Scientist: How does a nanobody grip a surface of aromatic rings, leucines and prolines, interspersed with exposed backbone and a few polar groups? That is the problem at this site on oxidized low-density lipoprotein receptor 1.

The target is: MAVDELRLKLATEQPGLKPHETRVSRMSGLRRLCQENLTGVEGALALRHEAQEAQQRLEAAVEALTRRLEQETKKQTQLRQMNLRLPDALDRAANATGPCPQDWIWHADSCYLFPPGLLNWEKCRRQWLALDAQLLKISSAEELAFIQRAASHSSSPCWIGLSPPEPSHSWLWEDGSPLPALLFRLQGAFSQKYPSGTCVYIQHGAFFAENCILAAFSICQRKAYSWGTR

The starting nanobody is: QVQLVESGGGMVQPGGSLRLSCAASGFTISNYDMSWVRRAPGKGPEWVSTIASGGGSTDYADSVKGRFTISRDNAKNTLYLQMNSLKPEDTALYYCAKNAPGVGFMFEYWGQGTQVTVSS

Structure prediction before any mutation:
């Protein structure tokens, strides 16, 4: 290709020159054309090498992303298979221990636990959300009577799920519902002005308020498994 | 960084004895009220004993009075619970805790707990 182009260019450059000047000009023109073509070829080879290196980097990146996608798909499939087996695992646990897990206390349609560990109120709340449980909410006088009996032997304070959303606000359960009128009274002197918030605990069957940052035991609850007549 | 580390738990037969230790770091135990509390599965947690700041006053739950002795070694910054005449009812996870100033037995810091099992 370059040689044929040089011959054509040399032929077109001759028409306006004298015979002696045409030979010198022809040789000089041929030399310039050869150098231009060589420089062009070297530039094209350099660009081709750059493109090949870029392609290799992209291929490596695609391979790495493909491996990660396969790994995530495998994890997703494993989680899906685990979720499909979860009802059977719950049935086996309920049959082995009844409507509540082992060491939980069953009452009505709920399960209750005094978990191990001393935590501040917020850490208690977060720990139990991860296990599909929540800090204790007392919704009725009947439930209150049960809780007071279950906690009658508890001489150490236990956090429950009652706090105001802001200082000087009314007491709310974690789900935003209010403390039912006349269900129980908070005892002792307390402040709702703590910067970390004021939270409710039970001790000796009575209810008190204290700074949420302090550590205590807790009472958590979850819904009991329904294995009845259905 | 405040840390409390309990040790000395284990299995023992009824009538036996154990001594629990709680090594404290990041604060001086003699400046604060210190407590032992316990929790057994299926039961509410119980306060066991408290030693007042300065080491002068101790108090015990009725269920352990006369059998358990709380003490501390200020030079080692360590709290102890000597447990004698152990009963199956004493089976629990025992925690060492630094009391918060104020009303009730609320805590600022606590250990991981040490297991005591009393069975024949």
């Amino acid at each position: 290709m370059a040689v044929d182009e040089l011959r054509l260019k040399l032929a077109t450059e001759q028409p306006g020159l004298k015979p002696h000047e045409t030979r010198v000009s022809r040789m000089s023109g041929l030399r310039r054309l050869c150098q231009e073509n060589l420089t062009g070829v070297e530039g094209a080879l350099a660009l081709r090498h750059e493109a090949q290196e870029a392609q290799q980097r992209l291929e490596a990146a695609v391979e790495a992303l493909t491996r990660r996608l396969e790994q995530e798909t495998k994890k997703q499939t494993q989680l899906r298979q685990m979720n499909l087996r979860l009802p059977d695992a719950l049935d086996r646990a309920a049959n082995a221990t009844g409507p509540c897990p082992q060491d939980w206390i069953w009452h009505a349609d709920s399960c209750y636990l005094f978990p191990p560990g001393l935590l501040n109120w917020e850490k208690c709340r977060r720990q139990w959300l991860a296990l599909d449980a929540q800090l204790l909410k007392i919704s009725s006088a009947e439930e209150l009577a049960f809780i007071q009996r279950a906690a009658s032997h508890s001489s150490s304070p236990c956090w429950i799920g009652l706090s105001p959303p802001e200082p000087s606000h009314s007491w709310l359960w974690e789900d935003g519902s209010p403390l039912p009128a006349l269900l129980f009274r908070l005892q002792g002197a307390f402040s709702q002005k703590y910067p970390s918030g004021t939270c409710v605990y039970i001790q000796h069957g009575a209810f008190f308020a204290e700074n949420c940052i302090l550590a205590a035991f807790s009472i958590c609850q979850r819904k009991a498994y329904s294995w009845g007549t259905r | 960084q405040v840390q409390l580390v309990e040790s000395g738990g284990g299995m023992v037969q009824p009538g036996g004895s154990l001594r629990l230790s709680c090594a404290a770091s990041g604060f001086t135990i003699s400046n604060y009220d210190m407590s032992w509390v316990r929790r057994a599965p299926g039961k509410g947690p119980e306060w066991v004993s408290t030693i007042a700041s300065g080491g002068g006053s101790t108090d015990y739950a009725d269920s352990v009075k006369g059998r358990f002795t709380i003490s501390r070694d200020n030079a080692k910054n360590t709290l102890y619970l000597q447990m004698n005449s152990l009963k199956p009812e004493d089976t629990a996870l025992y925690y060492c805790a630094k009391n918060a100033p104020g009303v009730g037995f609320m805590f600022e810091y606590w250990g991981q707990g040490t297991q005591v099992t009393v069975s024949s």

Colleague: It has to cover nonpolar surface while satisfying hydrogen bonds. All structures and outcomes here are predictions, and experiments might show something different. Numbering is sequential along each chain, with no antibody scheme.

The binder's framework meets target Phe217 through Val37, Arg39, Pro45 and Tyr95. From its CDR3 loop, Met106 lies against target Pro157, Trp159, Tyr201, Glu210, Leu214 and Ala216, while binder Phe107 rests on target Leu118. Each trial mutates the binder and is compared with the parent, the best design so far.

Scientist: What happens with Ala97Lys, Phe105Glu and Met106Val in CDR3?

Colleague: The variant scores far below the parent, with no reliable pose. Short, branched valine may not span the patch that methionine covers, but two new charges arrive with it, so the cause is uncertain.

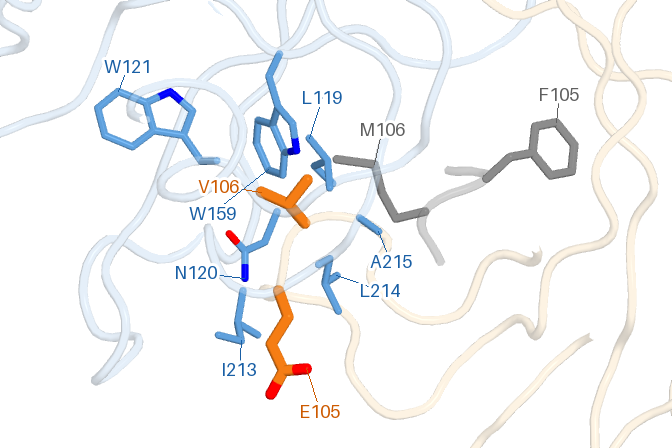
Met106Val and Phe105Glu are overlaid on the parent's pose near target Trp159 and Leu214, with old side chains gray, new ones orange and target residues blue. The close-ups each come from a single predicted structure, whose polar contacts are dashed; the text counts only contacts that most of the models share.

Scientist: And Ala100Phe, Met106Ile and Phe107Gly?

Colleague: That also scores far below, and its placement is unclear. Glycine removes the ring that covers target Leu118, while phenylalanine may crowd the spot where binder Ala100 meets target Leu214.

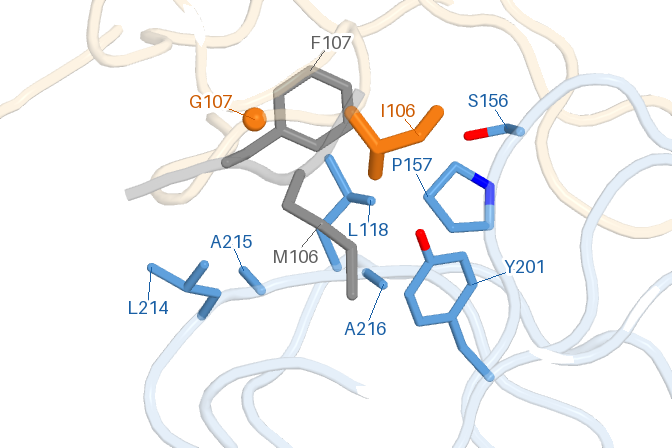
Met106Ile and Phe107Gly are overlaid near target Leu118 and Tyr201.

Scientist: What about Gly104Ser with Phe107His?

Colleague: It scores far below the parent, without a dependable pose. Histidine keeps a ring but is more polar, perhaps a poorer partner for target Leu118. Serine could also restrict the loop.

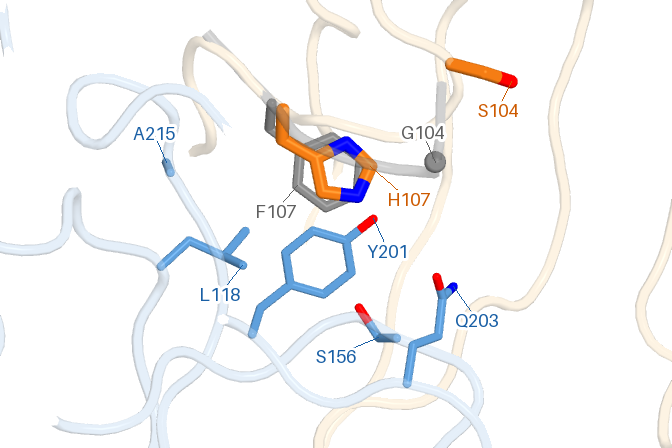
Phe107His and Gly104Ser are overlaid near target Leu118 and Gln203.

Scientist: How do Ala97Gly, Val103Thr and Phe107Ile fare?

Colleague: Far below the parent, with no trustworthy new contacts. Isoleucine is nonpolar, so the flat shape of binder Phe107 may matter too, though the accompanying mutations cloud that inference.

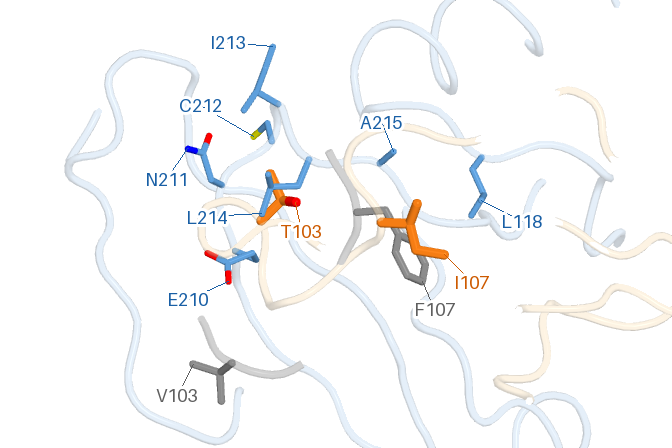
Phe107Ile and Val103Thr are overlaid near target Leu118 and Glu210.

Scientist: Suppose the mutations are Val103Tyr and Glu108Asp.

Colleague: The pair scores far below, and the pose is uncertain. In the parent, Val103 only grazes target Glu210, and Glu108 only grazes target Leu214. Such light contacts don't explain the drop.

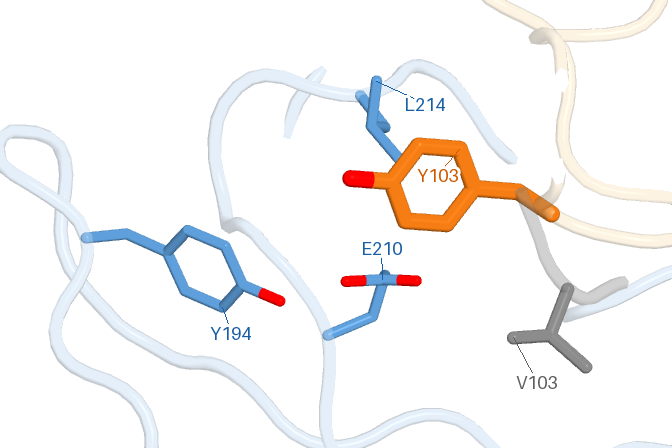
Val103Tyr is shown with target Tyr194, Glu210 and Leu214.

Scientist: What do Ala100Asp and Val103Glu do?

Colleague: They score far below the parent and yield no convincing pose. In the parent's arrangement, one carboxylate would sit by nonpolar target Leu214 and the other near target Glu210. Both the cost of shedding water and charge repulsion are plausible.

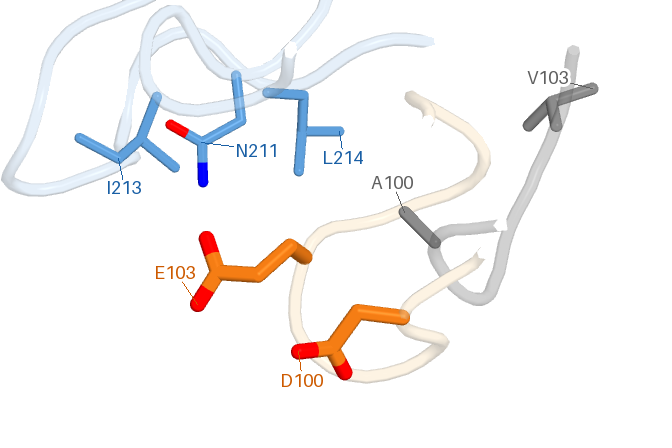
Val103Glu and Ala100Asp are overlaid near target Ile213 and Leu214.

Scientist: And Ala100Gly with Gly104Leu?

Colleague: Far below again, with the placement in doubt. Binder position 100 loses the methyl group beside target Leu214, while 104 gains bulk near target Tyr201 and Gln203. Relocating a glycine might also change how the loop bends.

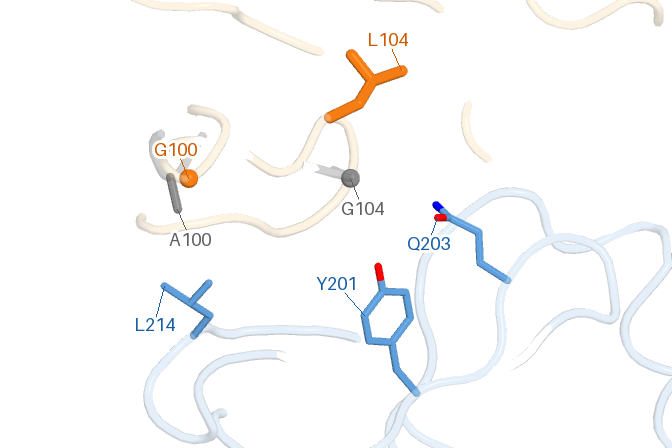
Gly104Leu and Ala100Gly appear with target Tyr201, Gln203 and Leu214.

Scientist: What about Asn31Ser in CDR1, together with Val103Ile and Met106Ala?

Colleague: This trial scores far below the parent and cannot be placed reliably. Binder Asn31 has no lasting contact and Val103 very little, so I suspect alanine's inability to reach across target Pro157, Trp159 and Tyr201, though it isn't tested alone.

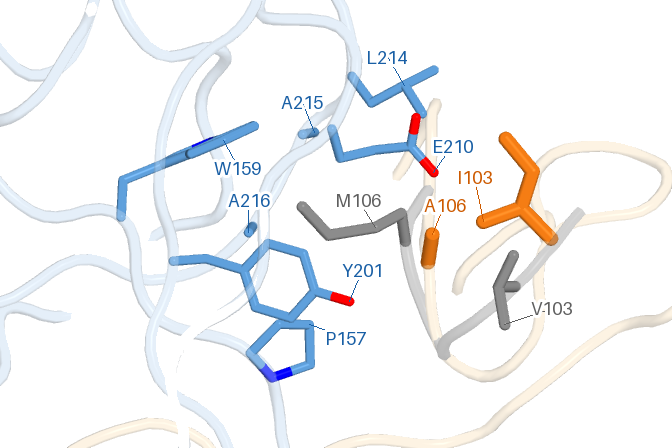
Met106Ala and Val103Ile are overlaid near target Trp159, Tyr201 and Glu210.

Scientist: How does Phe105Asp with Phe107Arg compare?

Colleague: It scores far below, leaving no clear pose. Two aromatic rings become charged groups, which probably suit target Pro157 and Leu118 poorly.

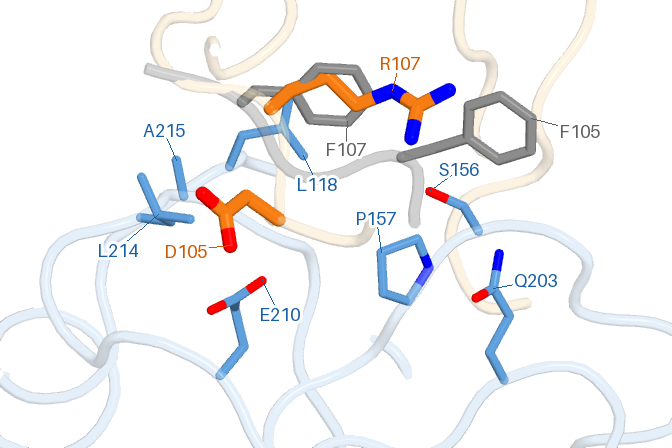
Phe107Arg and Phe105Asp are overlaid near target Leu118 and Pro157.

Scientist: And Gly104Thr, Met106Arg and Phe107Ser?

Colleague: Those score far below the parent too, with no reliable arrangement. Adjacent nonpolar side chains turn polar, presumably sacrificing coverage of target Leu118 and the patch around Leu214.

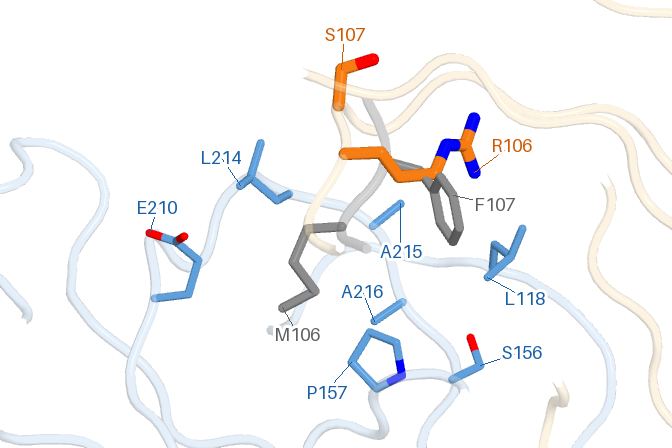
Met106Arg and Phe107Ser are overlaid near target Leu118, Glu210 and Leu214.

Scientist: What follows from Ala100Pro, Pro101Glu and Val103Gly?

Colleague: A score far below the parent's, and an uncertain pose. Of the original residues, only Ala100 has substantial contact, with target Leu214. Shifting a proline and adding a glycine may reshape CDR3.

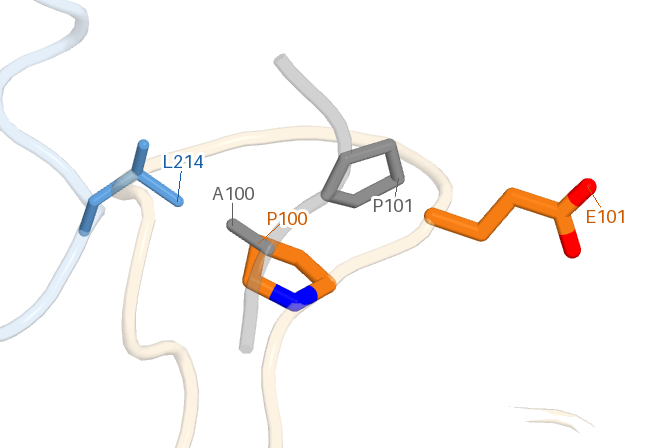
Ala100Pro and Pro101Glu are overlaid near target Leu214.

Scientist: How about Ala100Leu, Phe105Tyr and Phe107Arg?

Colleague: This combination scores far below, with no dependable placement. Arginine again puts charge where a ring meets target Leu118. It might also disturb that binder residue's backbone hydrogen bond to target Ala215, although either other mutation could contribute.

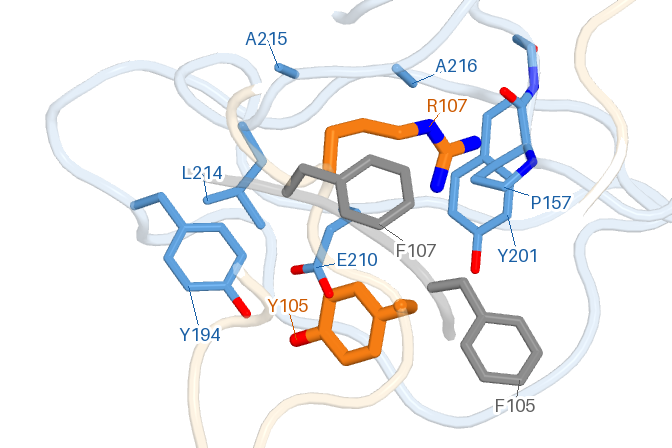
Phe107Arg and Phe105Tyr are overlaid near target Pro157, Tyr201 and Ala215.

Scientist: What happens with Gly55Asp in CDR2 and Gly104Lys?

Colleague: It scores about level with the parent, which remains the starting design. Neither new side chain keeps a target contact. Binder Gly104's faint touch on target Tyr201 and Gln203 disappears, while binder Val103 settles against target Leu214. Lysine seems tolerated here, perhaps because it can stay in water.

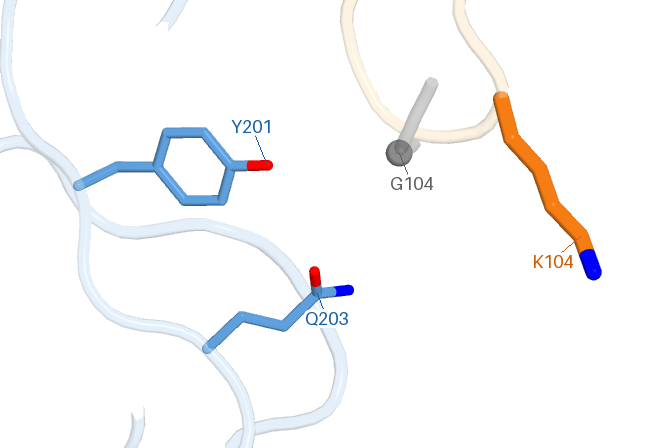
Gly104Lys is shown with target Tyr201 and Gln203.

Scientist: And Phe105Met with Met106Tyr?

Colleague: That scores far below the parent, without a credible pose. Tyrosine's hydroxyl may be hard to accommodate in the largely nonpolar patch, or the loop may depend on binder Phe105 more than its light contacts suggest.

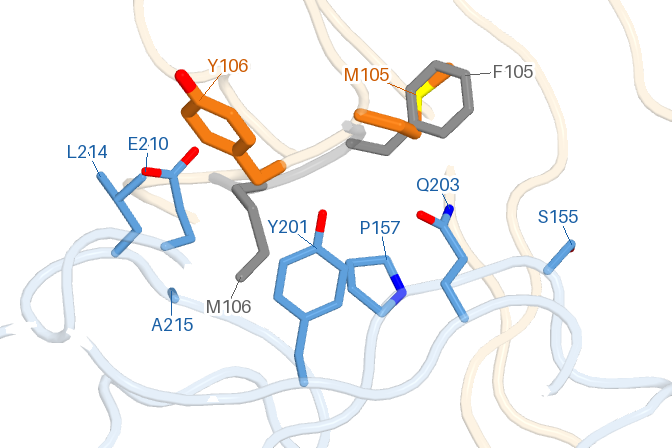
Met106Tyr and Phe105Met are overlaid near target Pro157, Tyr201 and Gln203.

Scientist: What do Asn31Asp, Gly104Lys and Met106Phe give?

Colleague: A score above the parent's, so all three carry forward. Binder Phe106 touches the same target residues as methionine, including Trp159 and Tyr201, which are reasonable partners for a nonpolar ring. Binder Asp31 and Lys104 make no persistent contact, and Val103 again gains target Leu214. The contacts don't reveal which mutation brings the gain.

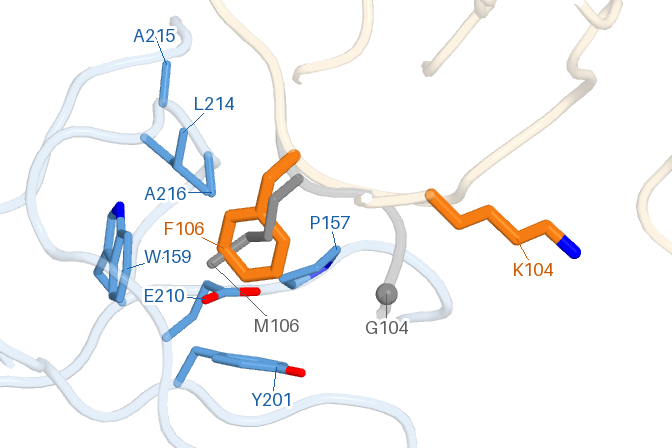
Met106Phe and Gly104Lys appear with target Trp159, Tyr201 and Leu214.

Scientist: From that parent, what about Val103Lys and Phe106Met?

Colleague: The pair scores above it and becomes the new parent. Binder Lys103 gives up valine's contact with target Leu214 to lie against target Glu210 and form a salt bridge with it. The restored Met106 covers the same patch as before. Charge pairing is an attractive explanation, but the mutations come together, so this doesn't rank methionine against phenylalanine.

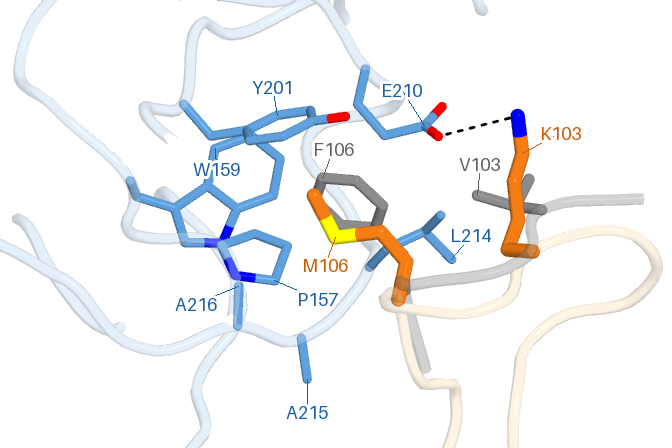
Phe106Met and Val103Lys appear with target Trp159, Tyr201 and Glu210.

Scientist: And Pro101Glu with Lys104Gly?

Colleague: That scores far below the parent, so neither is kept. Neither position holds a target contact before or after, yet the interface shifts. Binder Lys103 gains a hydrogen bond to target Tyr194 and contact with Leu214. Meanwhile, binder Pro45 loses its backbone hydrogen bond to target Ser156, and binder Phe105 and Trp110 lose target Gln203 and Leu119, respectively. Removing proline and adding glycine may loosen the loop, and the more negative charge could matter too.

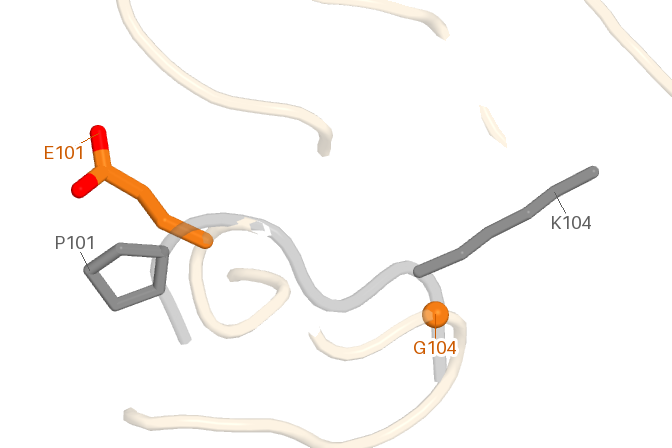
Pro101Glu and Lys104Gly are shown with no target residue close enough to draw.

Scientist: Which design is best overall?

Colleague: The one carrying Asn31Asp, Val103Lys and Gly104Lys, with methionine back at 106. It scores far above the start, and its predicted interface is moderately confident.

Its sequence is: QVQLVESGGGMVQPGGSLRLSCAASGFTISDYDMSWVRRAPGKGPEWVSTIASGGGSTDYADSVKGRFTISRDNAKNTLYLQMNSLKPEDTALYYCAKNAPGKKFMFEYWGQGTQVTVSS

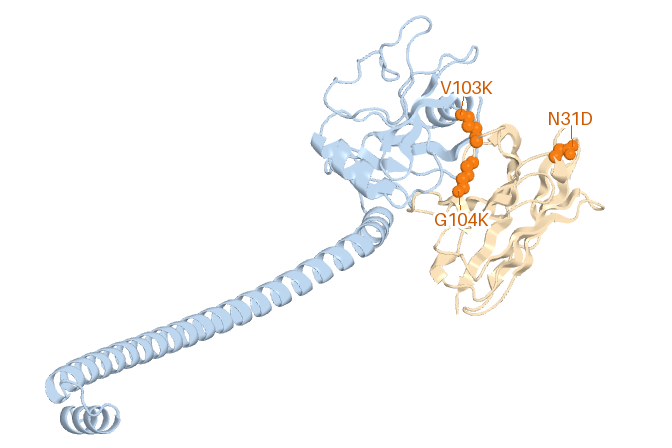
The whole complex shows the target in pale blue and the binder in pale orange, with Asn31Asp, Val103Lys and Gly104Lys as orange spheres.

Scientist: So what does this target want from a binder?

Colleague: The predictions favor a design whose framework covers target Phe217 and Leu118, with binder Arg39, Tyr95 and Trp110 hydrogen bonding to the backbone of target Phe114, Gly117 and Leu118, respectively. No trial varies those framework positions.

In CDR3, they favor methionine or phenylalanine at 106 for the patch around target Trp159 and Tyr201, and phenylalanine at 107, with its ring on target Leu118 and its backbone paired with Ala215. They also favor small Ala100 beside target Leu214 and Lys103 opposite target Glu210, in a loop that keeps Pro101 and Phe105 and accepts Lys104.

They disfavor new acidic residues in CDR3, replacing Ala100 or Phe107, and short, beta-branched or polar side chains at 106. Since every trial combines mutations, each of these preferences is an inference.